Interviewer: The target is the chaperone NapD, from unclassified Gammaproteobacteria.

Target sequence: MSEYNVCGVLVMARPECLPRVEQDLEALPGVEVHARGEGGKLVVTVEGPFGRECADTITQLALVDGVVSTSLVYHEIDTESEAYEPQQELAQ

Starting antibody Fv, numbered sequentially along each chain: VH: EVQLQQSGPELVKPGASVKISCKASGYHFGIGSINWVKQSHGKNLEWIGLIDPSNGDTRYNQKFKGKATLTVDKSSRTAYMELLSLTSEDSAVYYCARMWQGLLVMEVWGAGTTVTVSS VL: DIQMTQTTSSLSASLGDRVTISCRASQDIKNALHWYQQKPDGTVNLLIFYTEFVVSGVPSRFSGSGSGTDYSLTISNLEQEDIATYFCQQSYGYPFTFGGGTKLEIK

This is the structural model for those sequences.
């Protein structure tokens, strides 16, 4: 079963830690920091082909030093990736 | 990096149709939506509508129903907008933009396609 | 449709100034308010979304605030590269609608 997942996550971090928190978050696989808000807020995406690994990565965001909390904002899934996979497999 | 490459400028006659394209790269095309925006006289921005590339579902600004038709070709990662029955009022710059569907934010914009309707 | 109003269509300011661009919605839009910069060459960039979130890579001199029907974009320490037209846009309701834009010029 092939799919692609994008999760939007609101991260609250201690404001004095923001540069290091951003660096440490982006070092995690499939993680991108998109924006800063007031009071140490960060808008982050976690993406990849496996929903379980994305969920595990979301849990890891909360473990980054300087992160106070995380909240899942949205989870978008595209499952039509399977419609294109059979042709690529035949080319192997 | 996310990029949207739009087709080149169009000079067309009144009554004709034109189809402009928006080729996406740098992200999973089935995630989010492609939106189209009209800019008249270098000023006013109007949202035309959106298309979800994963299933082809569309939503239109009522003002543009019957004028604009949105389609996608998922295999080429390209979105299209066709404008019908062109008049001078359709002369504008048309932008495509990728929207974060979960947040409804037009994050990345194409460079725009100028359509000039002239007799 | 939700009407978005930018009362000031053109604004002149000096380098280093602090400028504030206002945007008013015809109804409460629950902070679903976004700011775009359109450069003279036509390039459009998202600066701020949901009132306060400044996009990564956008200079820190840009900030946004507001609630309800009244929103603003503030540019501190105005620089030459900030010459552009600024649009607000709401995504609270369909159709999405834009303000008329505020053209920022340097004296």
């Amino acid at each position: 079963m092939s799919e692609y997942n994008v999760c939007g996550v609101l991260v609250m971090a201690r404001p004095e830690c923001l540069p290091r928190v951003e660096q440490d978050l982006e070092a995690l696989p499939g993680v991108e920091v998109h924006a800063r808000g007031e009071g140490g807020k960060l808008v982050v995406t976690v993406e990849g082909p496996f929903g379980r690994e994305c969920a595990d990565t979301i849990t890891q965001l909360a473990l980054v030093d300087g992160v106070v909390s995380t909240s899942l904002v949205y989870h978008e899934i595209d499952t039509e990736s399977e419609a294109y996979e059979p042709q690529q497999e035949l080319a192997q | 990096e996310v990029q949207l490459q739009q087709s080149g400028p169009e000079l067309v006659k009144p009554g004709a149709s034109v189809k402009i394209s928006c080729k996406a790269s740098g992200y999973h095309f089935g995630i989010g939506s492609i939106n189209w925006v009209k800019q008249s006289h270098g000023k006013n921005l109007e949202w035309i509508g959106l298309i979800d590339p994963s299933n082809g579902d569309t939503r239109y600004n009522q003002k543009f129903k019957g004028k604009a038709t949105l389609t996608v070709d998922k295999s080429s990662r390209t979105a299209y907008m066709e404008l019908l029955s062109l008049t001078s009022e359709d002369s504008a710059v048309y932008y495509c933009a990728r929207m974060w569907q979960g947040l409804l934010v037009m994050e990345v914009w194409g460079a725009g396609t100028t359509v000039t309707v002239s007799s | 449709d939700i009407q978005m109003t930018q009362t000031t269509s053109s604004l002149s300011a000096s380098l280093g100034d602090r400028v504030t661009i206002s945007c008013r919605a015809s109804q409460d839009i629950k902070n679903a308010l976004h700011w775009y910069q359109q450069k003279p060459d036509g390039t459009v960039n998202l600066l701020i979304f949901y009132t306060e979130f400044v996009v990564s890579g956008v200079p820190s001199r840009f900030s946004g605030s507001g609630s309800g029907t009244d929103y603003s974009l503030t540019i501190s320490n105005l620089e030459q590269e900030d010459i552009a037209t600024y649009f607000c846009q709401q995504s609270y309701g369909y159709p999405f609608t834009f303000g008329g834009g505020t053209k920022l010029e340097i004296k």

All structures and binding outcomes here are computed predictions, and none comes from an assay.

The first design is heavy I31L, in CDR-H1, where the isoleucine rests against the target's V6, E76, I77 and D78. How does it fare?

Designer: It ranks lower than the start, which remains the current lead. Leucine reaches the same residues, but heavy H28 loses its packing and hydrogen bond with target D78. The different branching probably nudges the loop out of place.

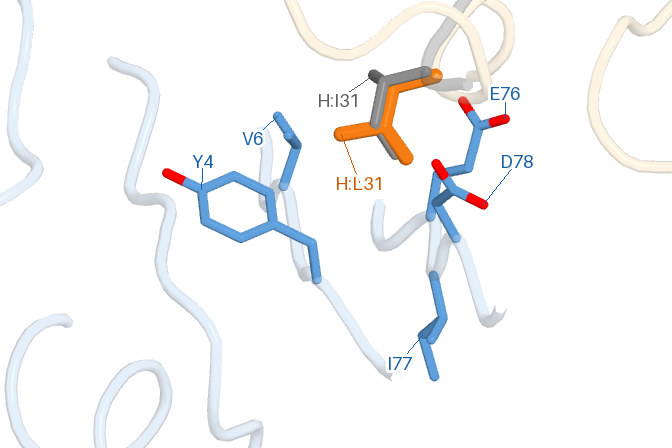
Heavy I31L beside target V6, E76, I77 and D78, with the old side chain gray, the new one orange and target residues blue. The close-ups each come from a single predicted structure, whose polar contacts are dashed; the text follows the consensus of the predictions, so the two can differ.

Interviewer: What about heavy W100H? This CDR-H3 tryptophan lies against target H34.

Designer: That design is far inferior by the score. Histidine hydrogen-bonds to H34 and touches target T45, but the pose shifts, breaking the bonds from heavy H28 and G32 to target D78 and E76. The larger ring may help hold the antibody's orientation.

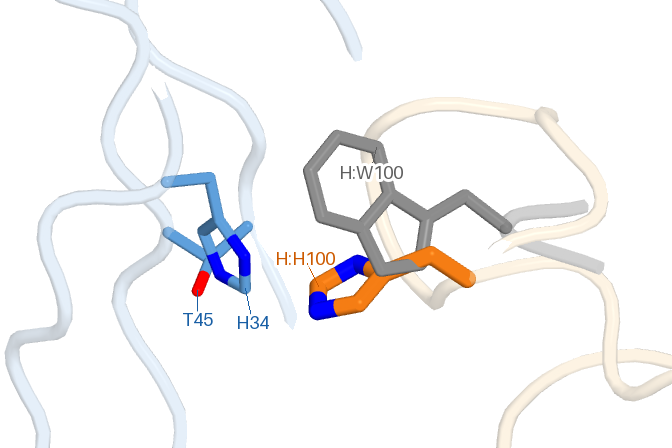
Heavy W100H with target H34 and T45.

Interviewer: Light F49, a framework residue, covers target A35 and V43. What does F49I do?

Designer: It ranks much lower. Isoleucine still meets both residues, yet the pose moves and heavy H28 loses target D78. Hydrophobicity alone seems insufficient, and the flat ring's shape probably matters.

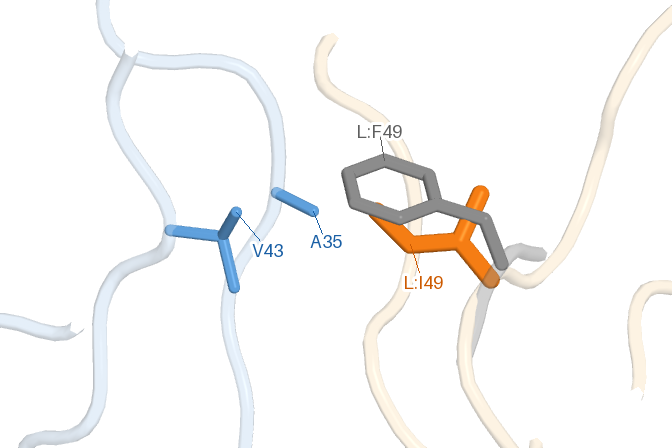
Light F49I with target A35 and V43, the old binder laid onto the new pose.

Interviewer: In CDR-L2, light F53 sits against target L10, G37, K41 and V43. How does F53D compare?

Designer: It falls far below the current lead. Aspartate forms a salt bridge with K41, but the packing disappears, and light E52 loses its own bridge to K41 and its bond to the target's E38 backbone. The new charge apparently competes with its neighbor while leaving a nonpolar patch uncovered.

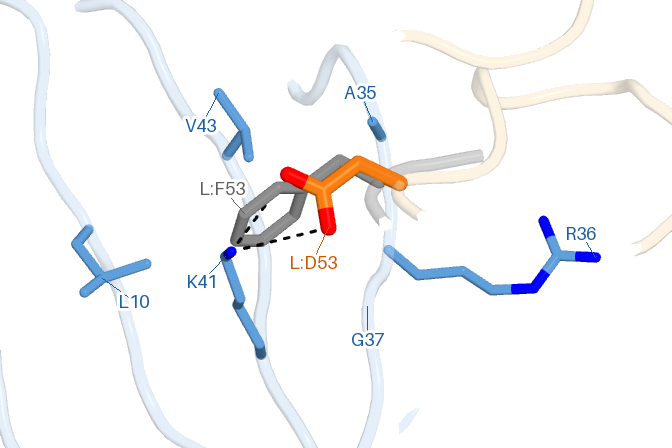
Light F53D with target L10, G37, K41 and V43.

Interviewer: And light F53A, replacing that same ring with a methyl group?

Designer: By the score, it is greatly inferior. Alanine only grazes target A35, R36 and G37, and light S56 loses a hydrogen bond to the target's H34 backbone. Since no charge is added, lost bulk is the likely cause.

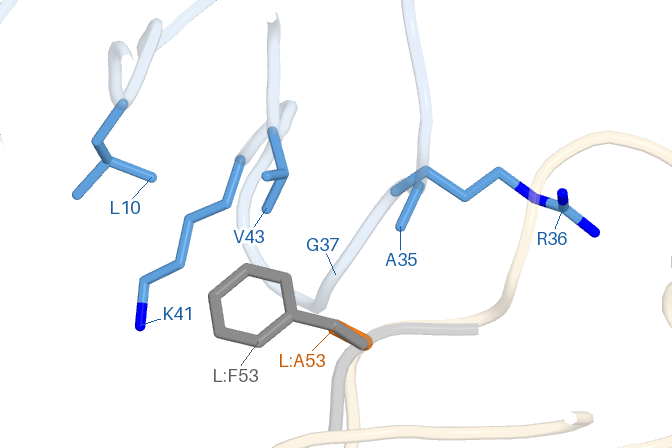
Light F53A with target A35, R36, G37 and V43.

Interviewer: Back at light F49, over target A35 and V43, what happens with F49S?

Designer: The design ranks far lower. Serine leaves both residues and merely brushes target H34. Together with the isoleucine result, this suggests the site needs a broad nonpolar face.

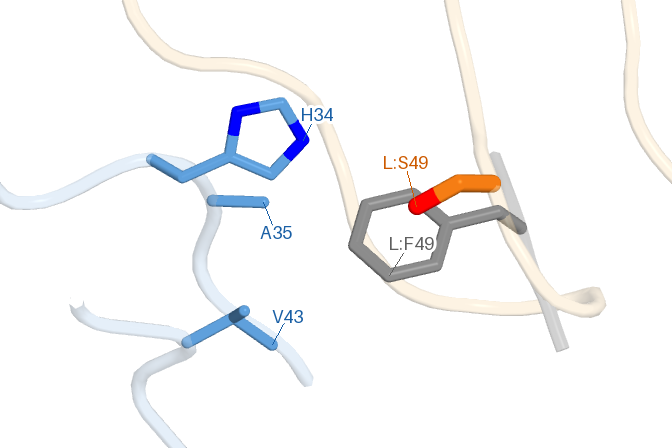
Light F49S with target H34, A35 and V43.

Interviewer: Heavy G30, in CDR-H1, makes only glancing contact with target E76 and D78. What about G30S?

Designer: It is much inferior by the score, although serine now rests against D78. The contacts don't explain this. Perhaps the loop needs a backbone shape that glycine adopts more easily.

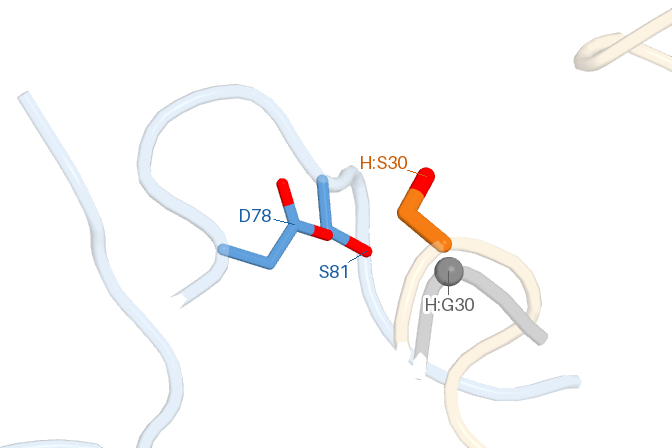
Heavy G30S with target D78 and S81.

Interviewer: How about light F53M, where the ring meets target L10, G37, K41 and V43?

Designer: It ranks about level, so the current lead keeps phenylalanine. Methionine retains G37, K41 and V43, trading L10 for A35 and R36, while light V58 gains a backbone hydrogen bond to target R36. A sizeable nonpolar side chain seems to suffice here, even without a ring.

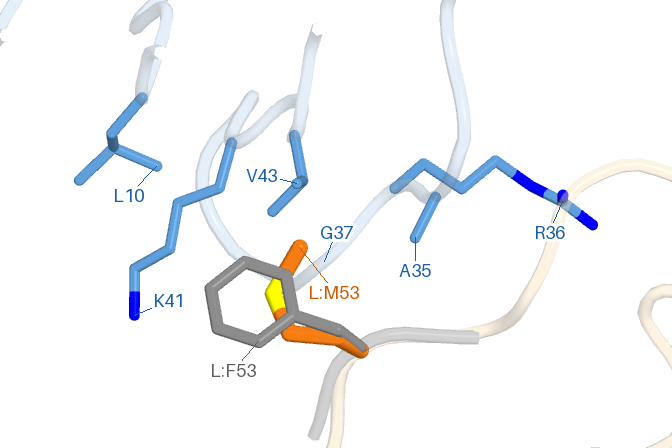
Light F53M with target L10, A35, R36, G37, K41 and V43.

Interviewer: Heavy G32, in CDR-H1, hydrogen-bonds through its backbone to target E76. What does G32D give?

Designer: A far lower rank. The prediction cannot settle on a reliable placement, so there are no new contacts to interpret. A side chain may crowd this spot, and a negative one could also repel E76.

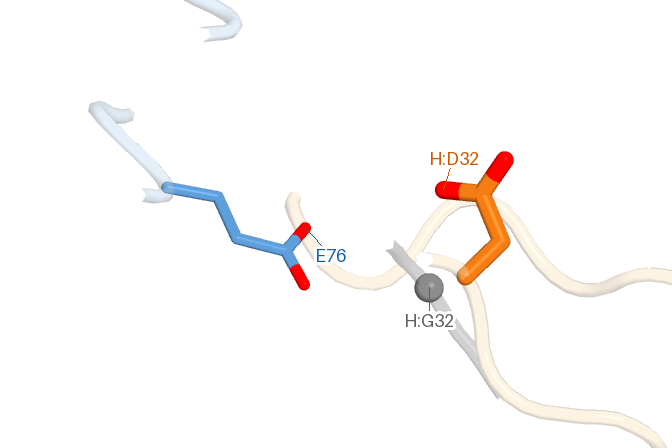
Heavy G32D near target E76, the variant laid onto the earlier design's pose.

Interviewer: Light V54, in CDR-L2, shares a backbone hydrogen bond with target R36. How does V54Y do?

Designer: The score puts it far behind the current lead. Tyrosine keeps that bond and leans against R36, but light E52 loses its bond to the target's E38 backbone. The bulky ring may distort the loop's fit along this strand.

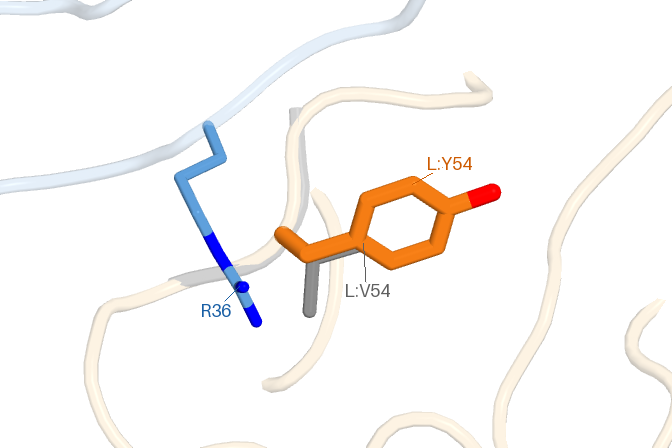
Light V54Y with target R36.

Interviewer: Light S56, also in CDR-L2, hydrogen-bonds to the backbone of target V33 and H34. What about S56R?

Designer: This design is superior by the score and becomes the current lead. Arginine keeps the bond to V33 and the backbone pairing with H34. It gives up serine's other bond to H34, but lies against that residue and forms a salt bridge with E26 on a target helix. Its length probably lets it reach this complementary charge without disturbing the pairing.

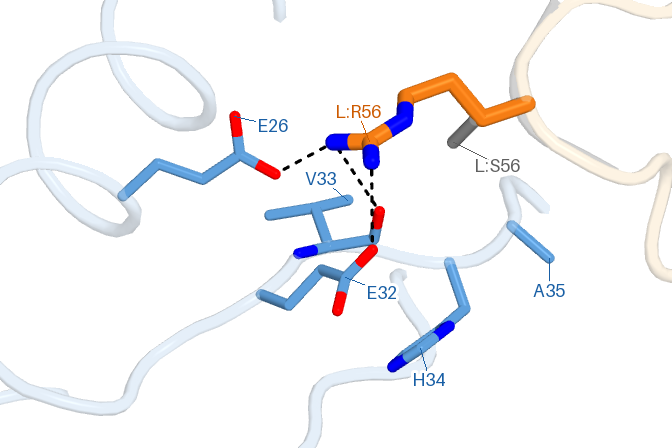
Light S56R with target E26, V33 and H34.

Interviewer: With light R56 in place, what does heavy G102V do? This CDR-H3 glycine just skims target Y74 and E76.

Designer: It ranks far below the current lead. Valine settles against Y74, and heavy W100 gains contact with target V43, so the contacts offer no explanation. A branched residue may restrict a turn that relies on glycine.

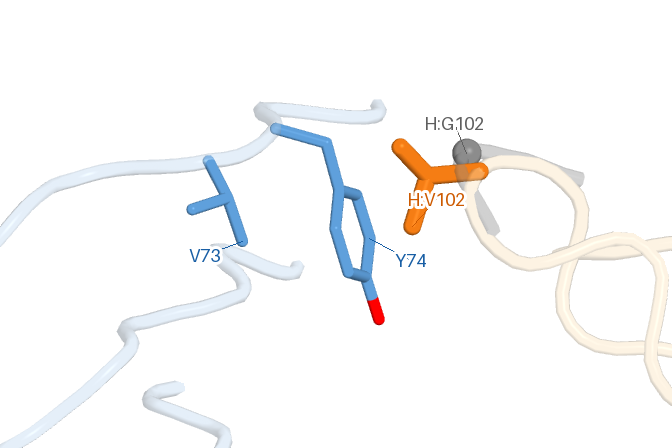
Heavy G102V with target V73 and Y74.

Interviewer: And heavy I31R, where isoleucine meets target V6, E76, I77 and D78?

Designer: It is far inferior by the score, and its position on the target is too uncertain to read contacts from. Despite the acidic neighbors, this site seems to need isoleucine's compact nonpolar shape, which fits the leucine result too.

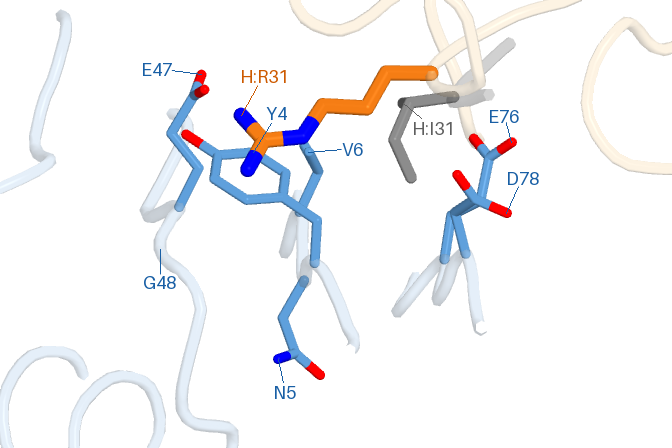
Heavy I31R near target V6, E47, E76 and D78, the variant laid onto the earlier design's pose.

Interviewer: Heavy E107, in CDR-H3, has only a faint contact with target H34. How does E107V compare?

Designer: It ranks higher, so the current lead now carries heavy E107V and light S56R. Valine makes no lasting contact with the target, but heavy Q101 and G102 gain backbone hydrogen bonds to target E76. The effect looks indirect: the loop may settle into a better shape, and shedding a negative charge may help against this acidic target.

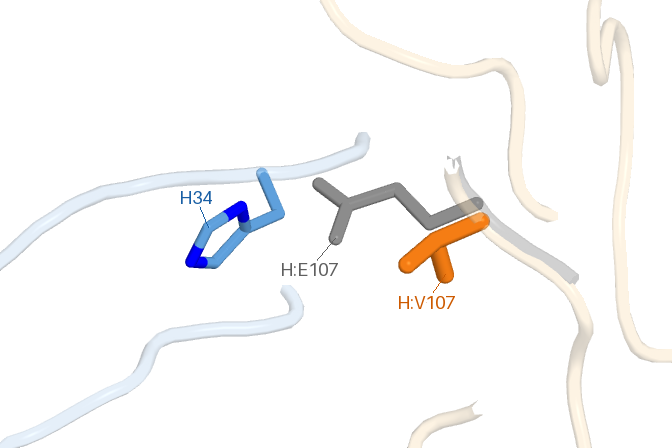
Heavy E107V with target H34.

Interviewer: Light V55, in CDR-L2, lightly brushes target H34 and A35. What happens with V55A?

Designer: The rank drops sharply. Alanine makes the same faint contacts, so they don't account for it. Valine may support the loop from within, between light V54 and R56, which both pair with the target's backbone.

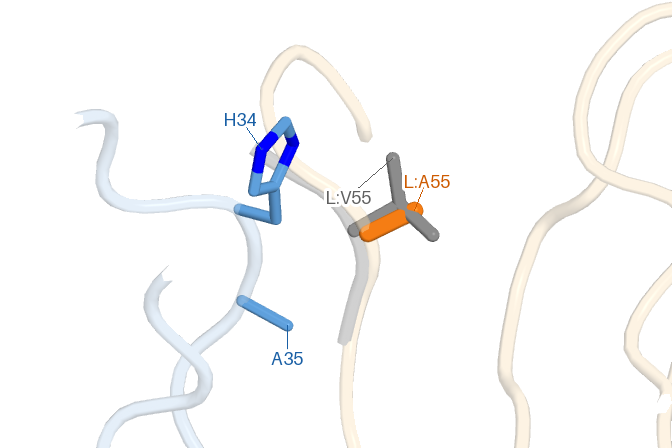
Light V55A with target H34 and A35.

Interviewer: What about heavy G32Y, at the glycine whose backbone bonds to target E76?

Designer: That design is inferior by the score. Tyrosine hydrogen-bonds to target E47, but the backbone bonds to E76 from heavy positions 32, 101 and 102 all vanish. With the aspartate result, this suggests that a side chain here obstructs the close approach to E76.

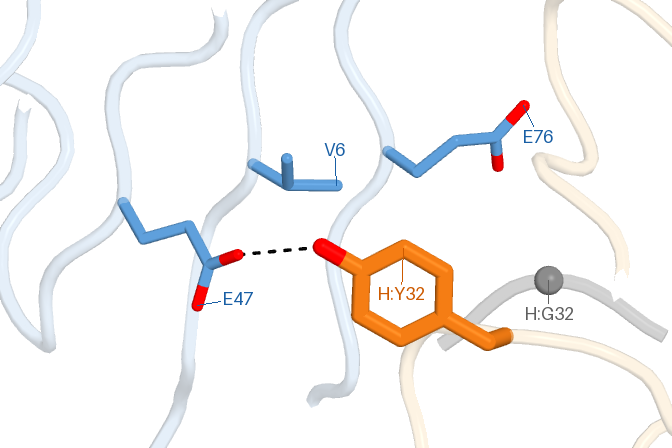
Heavy G32Y with target V6, E47 and E76.

Interviewer: And light V55H, replacing the valine that skims target H34 and A35?

Designer: It ranks lower, though the drop is milder than alanine's. The faint contacts are again unchanged and give no reason. Histidine may preserve some of valine's supporting bulk while fitting less well.

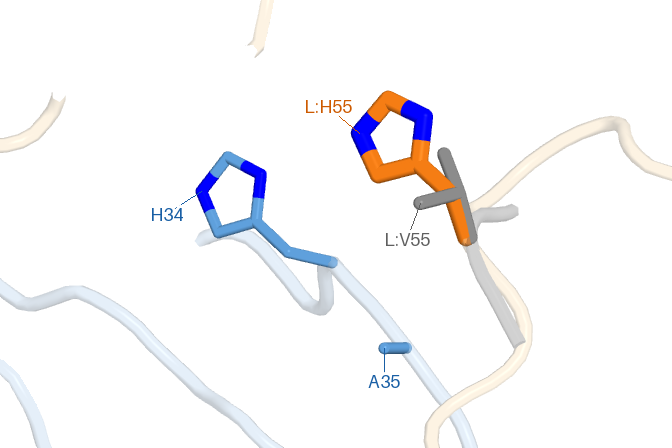
Light V55H with target H34 and A35.

Interviewer: Which design is best overall?

Designer: The one combining light S56R and heavy E107V. It ranks far higher than the start, and its interface is predicted with confidence.

Its sequences are: VH: EVQLQQSGPELVKPGASVKISCKASGYHFGIGSINWVKQSHGKNLEWIGLIDPSNGDTRYNQKFKGKATLTVDKSSRTAYMELLSLTSEDSAVYYCARMWQGLLVMVVWGAGTTVTVSS VL: DIQMTQTTSSLSASLGDRVTISCRASQDIKNALHWYQQKPDGTVNLLIFYTEFVVRGVPSRFSGSGSGTDYSLTISNLEQEDIATYFCQQSYGYPFTFGGGTKLEIK

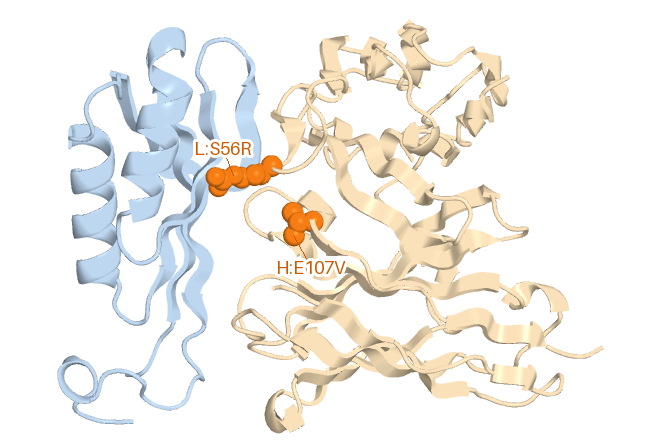
The whole final complex, with the target pale blue, the binder pale orange and the side chains that differ from the start as orange spheres.

Interviewer: So what does this target want from a binder?

Designer: The predictions favor a grip on two regions. Along the target's strand from V33 to E38, they favor backbone pairing through light V54 and R56, flanked by complementary charges: light R56 with target E26, and light E52 with target K41. The nonpolar surface around target A35 and V43 prefers phenylalanine at light 49 and a large hydrophobic residue, phenylalanine or methionine, at light 53. Heavy W100 supplies a broad ring against target H34.

Around target Y74 to D78, they favor isoleucine at heavy 31 and glycines at heavy 30, 32 and 102, with backbone hydrogen bonds converging on target E76. Heavy H28 and K74 hold target D78, and heavy L103 covers target V73 and Y74, although those binder positions are not varied here. Valine is preferred at light 54 and 55 and heavy 107, probably for loop shape.

The predictions argue against shrinking the aromatic residues, adding side chains at those glycines, or putting a charge at heavy 31 or light 53. A new contact is no guarantee of stronger predicted binding, especially when it costs the hydrogen bonds already in place.